# Walking through a nanobody interface with 1,4-dihydroxy-2-naphthoyl-CoA hydrolase

The starting design is a 124-residue nanobody that lies along a strand of 1,4-dihydroxy-2-naphthoyl-CoA hydrolase from Pseudomonadota and reaches across to two helices. All structures and binding effects here are predicted by computer, not measured in a laboratory.

Target sequence: MQTNHTFRLQHKIHFSRCDPAGIIFYPQYFILFNDLVESWIDAILPGGYQGLIGERRVGMPTVHIESEFRAISRFGEQVWLELEVARLGNRSITLAWRCVGMDDVVRMSAVQTIVTTSLETHTSIAIPEDLRAALERAAPASG

Starting nanobody: DVQLVESGGGLVQPGGSLRLSCAASGRTFSIDVMGWFRQAPGKEREFIGAIILEGGALYYAVSEKGRFTISRDNSKNTLYLQMNSLRPEDTAVYYCAADSSKVILGFLEGPAYWGQGTLVTVSS

A model of the two together, with the target as the first chain:
């Protein structure tokens, strides 16, 4: 599968995220991936996620998610949480998420579409130019 | 300040593997991001991937996903690039780079510190 850029963090599956059988409870994946998105913005944008939301008042509401659960992740395992930009629109960002075992087996995947909004007007806006530049600069140049 | 020295380059056959090393010395405590670039003959320099040293987040260029792995040793003074399933188009000079900003955009535009490069030749 060809993707634009991969941002990844290693994560230990904590007891607190698991059901009584010691397997990650599926809603916890979405919390982990939301935390990953925050870490990603912190890494690509000056001022980070707090600056974007809190100071600049740019919201990133989700308008669509699709997910697949392919294999279990057990309490105590190390996994990779991975994020890539699948599509970059004028006012939207489509992200692909994966939870991948140390053996490179995909455990869970999702595709999420975010729309950039003004938290002052509550309407969609173009992706801010510095954020768009960060996403585009991270892509290998054609040519 | 900070000196970066790459090693491990050489001639390898297609399908082979090679591990590059980058030894960092000097004022390494000020470094927040390290990574790899390459420049093939007649082409522009191309970003491969980087690690944010605090926390260990990795950021890879899409074209290299799955074949190249960035890692570092526990001392945080050596960065590695493991390259597998090498192809003739991977022939390039590989550069280690480092920067004192945690924001990857600044690293991609121009890291503050560069190694001299190590040549990797993939030929049949």
């Amino acid at each position: 599968m060809q993707t634009n850029h991969t941002f990844r963090l290693q994560h230990k599956i904590h007891f607190s995220r698991c059901d009584p059988a010691g397997i990650i409870f599926y809603p916890q994946y979405f919390i982990l991936f939301n935390d990953l998105v925050e870490s990603w913005i912190d890494a690509i944008l000056p001022g980070g996620y707090q600056g974007l939301i809190g100071e600049r008042r740019v919201g990133m509401p989700t308008v669509h998610i699709e997910s697949e659960f392919r294999a279990i992740s057990r309490f105590g395992e190390q996994v990779w949480l991975e994020l890539e930009v699948a599509r970059l629109g004028n006012r939207s960002i489509t992200l692909a998420w994966r939870c991948v075992g140390m053996d490179d087996v995909v455990r869970m995947s999702a595709v999420q579409t975010i729309v950039t909004t003004s938290l002052e007007t509550h309407t969609s806006i173009a992706i801010p130019e510095d954020l768009r530049a960060a996403l585009e600069r991270a892509a290998p140049a054609s040519g | 300040d900070v000196q970066l020295v790459e090693s491990g380059g050489g001639l390898v056959q297609p399908g082979g593997s090679l591990r590059l090393s980058c030894a960092a010395s000097g004022r390494t405590f000020s470094i927040d991001v390290m990574g790899w670039f390459r420049q093939a003959p007649g082409k522009e320099r191309e970003f491969i991937g980087a690690i944010i040293l605090e926390g260990g987040a990795l950021y890879y260029a899409v074209s290299e996903k799955g074949r190249f792995t960035i890692s570092r040793d526990n001392s945080k003074n050596t960065l590695y690039l493991q390259m597998n399933s090498l192809r003739p188009e991977d022939t390039a000079v590989y550069y280690c780079a480092a920067d004192s900003s945690k924001v990857i955009l600044g690293f991609l535009e121009g890291p503050a510190y560069w190694g001299q490069g190590t040549l990797v030749t993939v030929s049949s």

Numbering is sequential along each chain, not by an antibody scheme. The binder's CDR2 residue Leu58 and framework residues Tyr60 and Val62 form backbone hydrogen bonds with target Arg8, Thr6 and Asn4, respectively. Alongside them, binder Ala57 and Tyr59 rest against target Phe7. CDR3 covers the helix end around target Ala43 and extends to Arg137 on the second helix.

## 1. Gly56Glu/Ala57Gln

In CDR2, Gly56 only grazes target Arg8 and Leu9, while Ala57 sits against target Phe7 and Leu9. Scoring the pair suggests far poorer binding, so the starting design stays. The mutant cannot be placed reliably, perhaps because two long, polar side chains fit badly beside this hydrophobic patch.

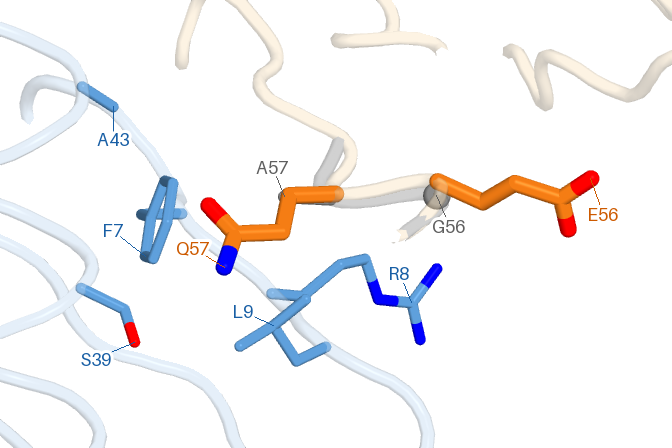
Gly56Glu/Ala57Gln overlaid on the earlier pose near Phe7, Arg8 and Leu9, with old side chains gray, new ones orange and target residues blue. The close-ups each come from a single predicted structure, whose polar contacts are dashed; the text follows the consensus of the predictions, so the two can differ.

## 2. Val103Ile/Glu109Asp

In CDR3, Val103 touches target Leu45 and Pro46, and Glu109 lies against target Arg137 in a salt bridge. These mutations are expected to raise affinity, and both are carried forward.

Ile103 now meets target Ile44 and Pro46. Asp109 keeps the salt bridge without the packing, and binder Ile52 loses contact with target Ala43. Isoleucine's extra carbon may suit the hydrophobic helix end, though either mutation could be responsible.

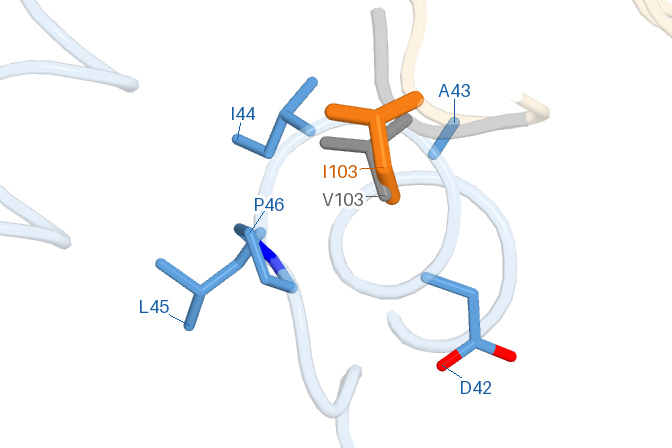
Val103Ile beside target Ile44, Leu45 and Pro46.

## 3. Ala57Leu/Asp109Glu

Binder Ala57 touches target Phe7, and Asp109 pairs with target Arg137. Swap in leucine and glutamate, and the model gives a much weaker binder, which is dropped. No dependable pose emerges. Since the starting design accommodates Glu109, crowding at position 57 is the likelier cause.

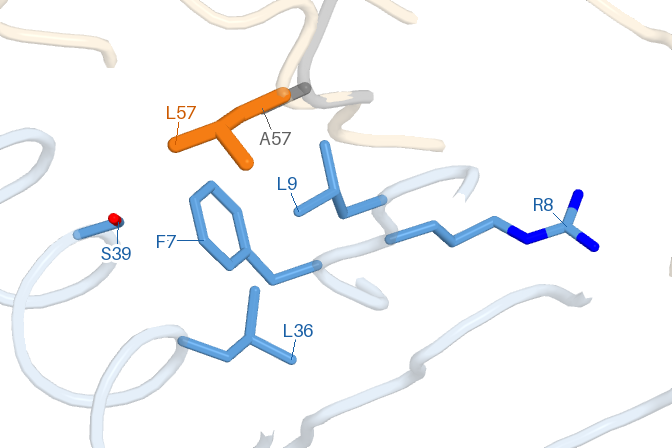
Ala57Leu near target Phe7, Arg8 and Leu9.

## 4. Ile104Gly/Leu105Phe

In CDR3, Ile104 shares a backbone hydrogen bond with target Ala43, and Leu105 nestles among target Ile44, Ala134 and Arg137. Scoring suggests much poorer binding, and neither mutation is kept. The binder's placement becomes uncertain: glycine may loosen the loop, or the phenyl ring may fit awkwardly.

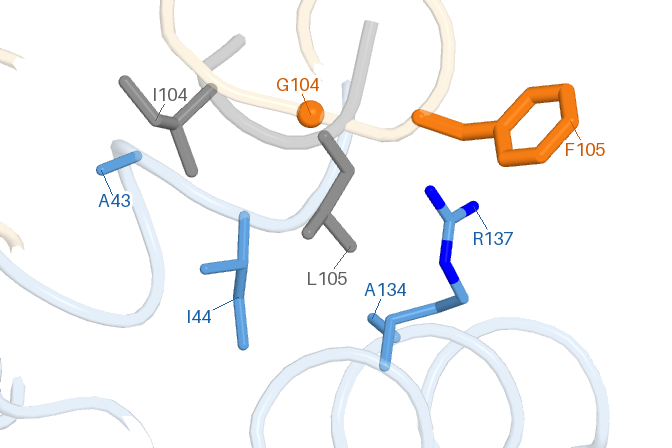
Ile104Gly/Leu105Phe overlaid on the earlier pose near target Ala43, Ile44, Ala134 and Arg137.

## 5. Ala57Thr/Tyr59Leu

Both CDR2 residues contact target Phe7, and Tyr59 also touches and hydrogen-bonds to target His5. The pair is expected to lower affinity sharply and is set aside. There is no trustworthy pose to inspect, but leucine lacks tyrosine's ring and hydroxyl, and branched threonine may crowd the strand.

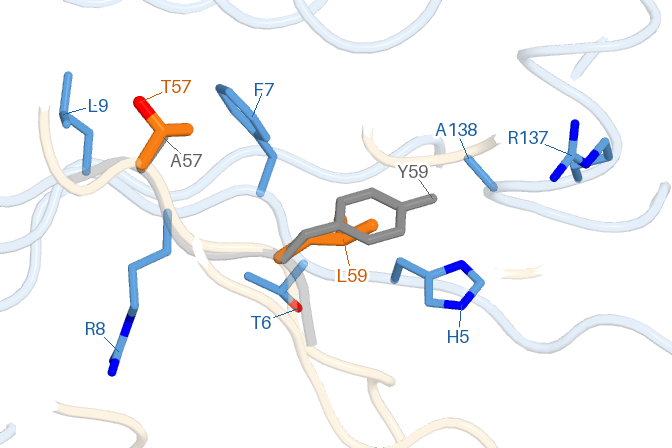
Ala57Thr/Tyr59Leu along target His5 through Leu9.

## 6. Tyr59Arg/Ile104Val

Binder Tyr59 engages target His5 and Phe7, while the Ile104 backbone holds target Ala43. With arginine and valine swapped in, predicted binding ends up far weaker, so mutant 2 remains the best design so far. No clear pose results. Valine can make the same backbone bond, which points tentatively to the lost aromatic ring.

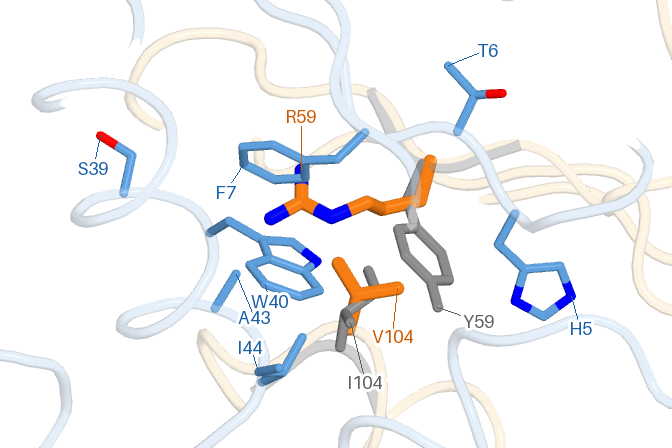
Tyr59Arg/Ile104Val overlaid on the earlier pose near target His5, Phe7 and Ala43.

## 7. Gly55Lys/Ile104Leu

Gly55 in CDR2 brushes target Leu9, and Ile104 bonds to the target's Ala43 backbone. Scoring this mutant suggests poorer binding, and it is discarded.

Lys55 only skims target Leu9 and Ser39. Leu104 keeps the backbone bond and adds packing against Ala43, while binder Tyr59 gains contact with target Thr6. These contacts do not explain the decline.

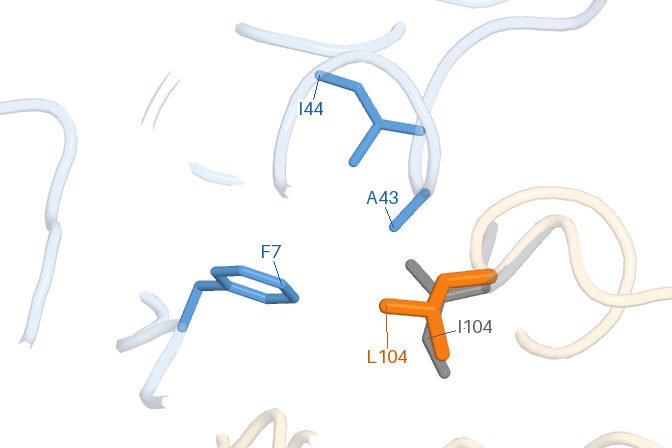
Ile104Leu beside target Phe7, Ala43 and Ile44.

## 8. Lys102Gly/Ile104Leu

Lys102 in CDR3 scarcely reaches target Ala43, the backbone partner of binder Ile104. The mutations are expected to lower affinity greatly and are not retained. Unlike mutant 7, which also carries Leu104, this one has no reliable pose, so Lys102 may help maintain the loop's shape.

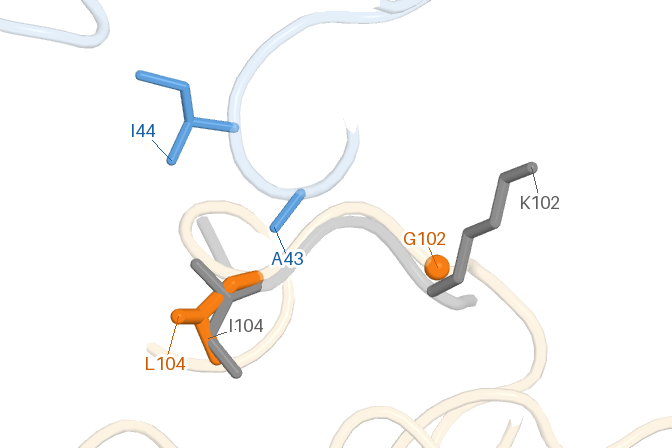
Lys102Gly/Ile104Leu near target Ala43 and Ile44.

## 9. Gly56Thr/Leu58Ser

Binder Gly56 lightly touches target Arg8 and Leu9. Leu58 lies against target Arg8 and Trp80 while bonding to the Arg8 backbone. Swap in threonine and serine, and the modelled binder ends up weaker, leaving mutant 2 in place.

Thr56 touches target Gln10 and hydrogen-bonds to its backbone, and Ser58 keeps the backbone pairing. Binder Ser58 and Tyr60 gain hydrogen bonds to target Arg8, and binder Lys65 gains a salt bridge to target Glu82. These polar contacts compete with water and may not repay the lost leucine packing.

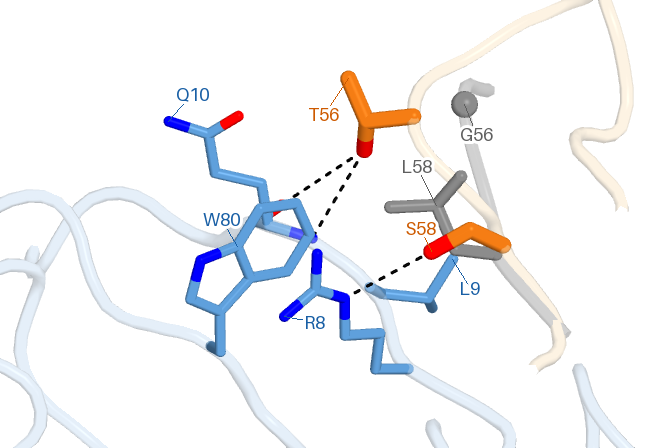
Gly56Thr/Leu58Ser beside target Arg8, Gln10 and Trp80.

## 10. Ala57Trp/Leu108Asp

Binder Ala57 rests on target Phe7, while Leu108 in CDR3 grazes target His5 and Arg137. Scoring suggests far poorer binding, so both mutations are dropped. The pose is unresolved. Crowding would fit every larger residue tried at 57, although the new charge at 108 may contribute.

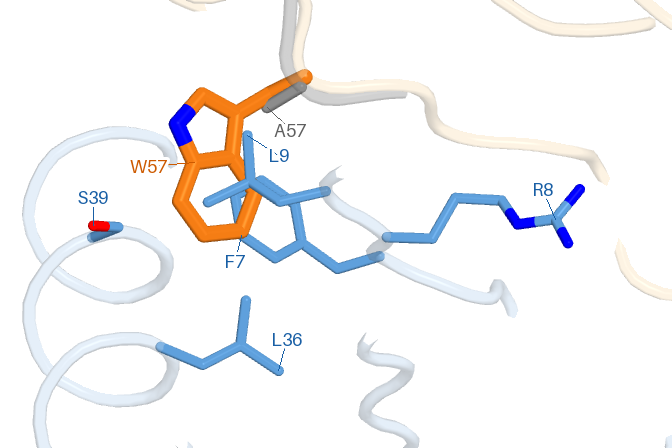
Ala57Trp overlaid on the earlier pose near target Phe7, Leu9 and Leu36.

## 11. Gly55Asn/Leu108Ile

Both binder residues are peripheral, with Gly55 just reaching target Leu9 and Leu108 just reaching target His5 and Arg137. The pair is expected to raise affinity, making this the best design so far.

Asn55 settles against Leu9, whereas Ile108 only brushes Arg137. The added packing is a plausible reason, but neither mutation is tested alone.

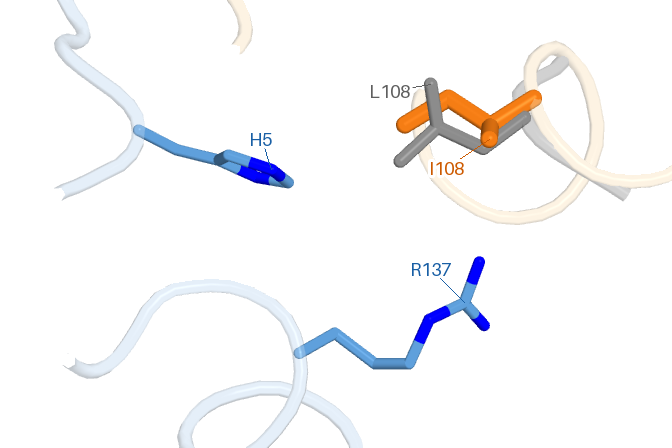
Leu108Ile near target His5 and Arg137.

## 12. Asn55Val/Tyr59Asn

Binder Asn55 contacts target Leu9, and Tyr59 spans target His5 and Phe7. Swapping in valine and asparagine gives a much weaker predicted binder, which is not kept. It has no convincing pose, possibly because asparagine is too short to replace tyrosine's packing and hydrogen bond.

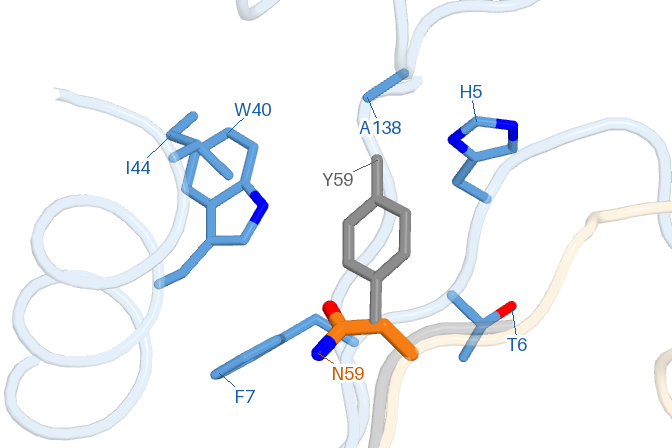
Tyr59Asn overlaid on the earlier pose near target His5, Thr6 and Phe7.

## 13. Leu105His/Gly106Asp

In CDR3, Leu105 now touches target Ala134 and Arg137, and Gly106 has no lasting target contact. Scoring suggests better binding, and both mutations join the best design so far.

His105 keeps those contacts and also reaches target Ile44, which may help by spanning the two helices. Asp106 finds no consistent partner, so any contribution is probably indirect, through loop shape or charge.

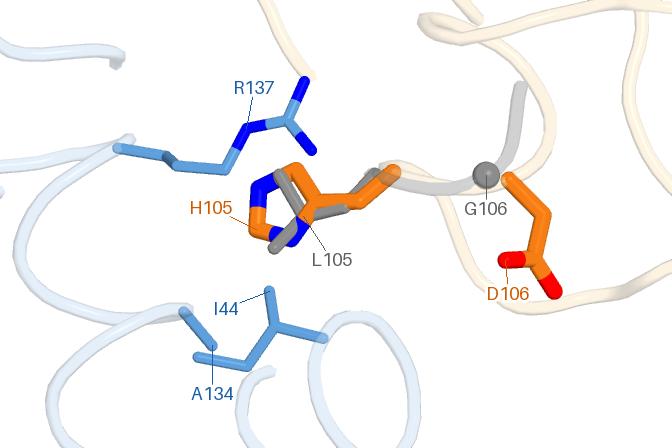
Leu105His/Gly106Asp near target Ile44, Ala134 and Arg137.

## 14. Leu58Phe/His105Trp

Binder Leu58 lies against target Arg8 and Trp80, and His105 against target Ile44, Ala134 and Arg137. The larger residues are expected to leave affinity about the same, so mutant 13 stays.

Phe58 retains the backbone bond and Trp80 contact but loses packing against Arg8. Trp105 adds contact with target Ala138 and a hydrogen bond to the Ala134 backbone, and binder Ile52 meets target Phe7. Both sites seem to accept bulk, though a gain and a loss could be cancelling.

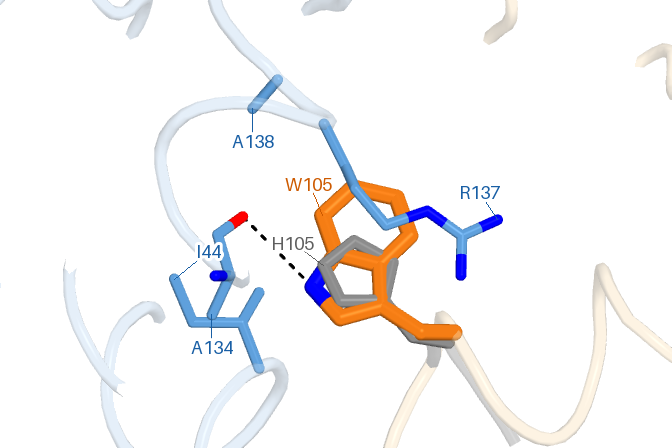
His105Trp among target Ile44, Ala134, Arg137 and Ala138.

## 15. Gly56Ser/Ile103Arg

Binder Gly56 skims target Arg8 and Leu9, and Ile103 presses against target Ile44. Swap in serine and arginine, and computed binding ends up far weaker, so neither is retained.

Ser56 grazes Leu9, while Arg103 contacts target Pro46 instead of Ile44. Losing that hydrophobic pairing may be costly. However, every mutant replacing Gly56 fares worse, so glycine's backbone freedom could matter too.

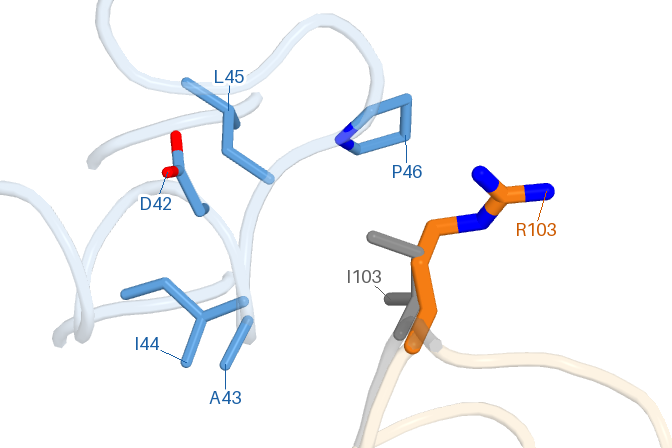
Ile103Arg beside target Ile44, Leu45 and Pro46.

## 16. Ile104Val/Asp109Glu

Binder Ile104 makes the backbone bond to target Ala43, and Asp109 the salt bridge to target Arg137. Scoring this conservative pair suggests poorer binding, and it is set aside. Both interactions survive, leaving the decline unexplained by the contacts.

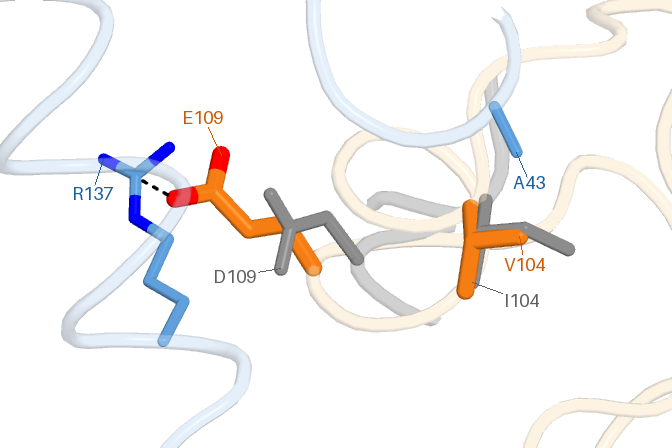
Ile104Val/Asp109Glu with target Ala43 and Arg137.

## 17. Tyr59His/Ile108Gln

Binder Tyr59 hydrogen-bonds to target His5 and lies against both it and Phe7, while Ile108 brushes target Arg137. These mutations are expected to lower affinity steeply and are dropped. The binder cannot be positioned reliably. Histidine's smaller, more polar ring may be a poor substitute for tyrosine, though Gln108 could share the blame.

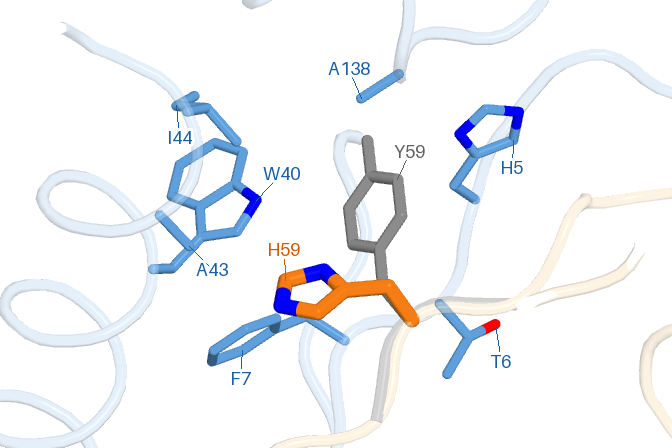
Tyr59His overlaid on the earlier pose near target His5, Phe7 and Ile44.

## What this target wants from a binder

The best design overall is mutant 13, carrying Gly55Asn/Val103Ile/Leu105His/Gly106Asp/Leu108Ile/Glu109Asp. It is predicted to bind far better than the starting design, with moderate confidence in its modelled interface.

Final nanobody: DVQLVESGGGLVQPGGSLRLSCAASGRTFSIDVMGWFRQAPGKEREFIGAIILENGALYYAVSEKGRFTISRDNSKNTLYLQMNSLRPEDTAVYYCAADSSKIIHDFIDGPAYWGQGTLVTVSS

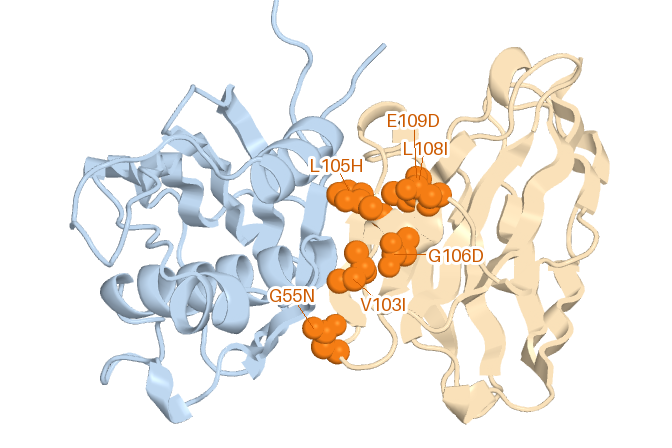
The final complex, with the target pale blue, the binder pale orange and side chains that differ from the start as orange spheres.

The predictions favor backbone pairing from binder positions 58, 60 and 62 to target Arg8, Thr6 and Asn4. Along this stretch of the binder, they favor small residues at 56 and 57, leucine or phenylalanine at 58 against target Trp80, and tyrosine at 59 against target His5 and Phe7. Framework Lys65 adds a salt bridge to target Glu82, although it also lies near the target's like-charged Arg98.

In CDR3, they favor isoleucine at 103 against target Ile44, isoleucine at 104 with its backbone bonded to target Ala43, histidine or possibly tryptophan at 105 across both helices, and aspartate at 109 facing target Arg137.

Because mutations come in pairs, each preference remains an inference. With that caution, the predictions argue against enlarging binder positions 56 or 57, replacing Tyr59, putting glycine at 102 or 104, and trading hydrophobic packing at 58 or 103 for polar or charged side chains.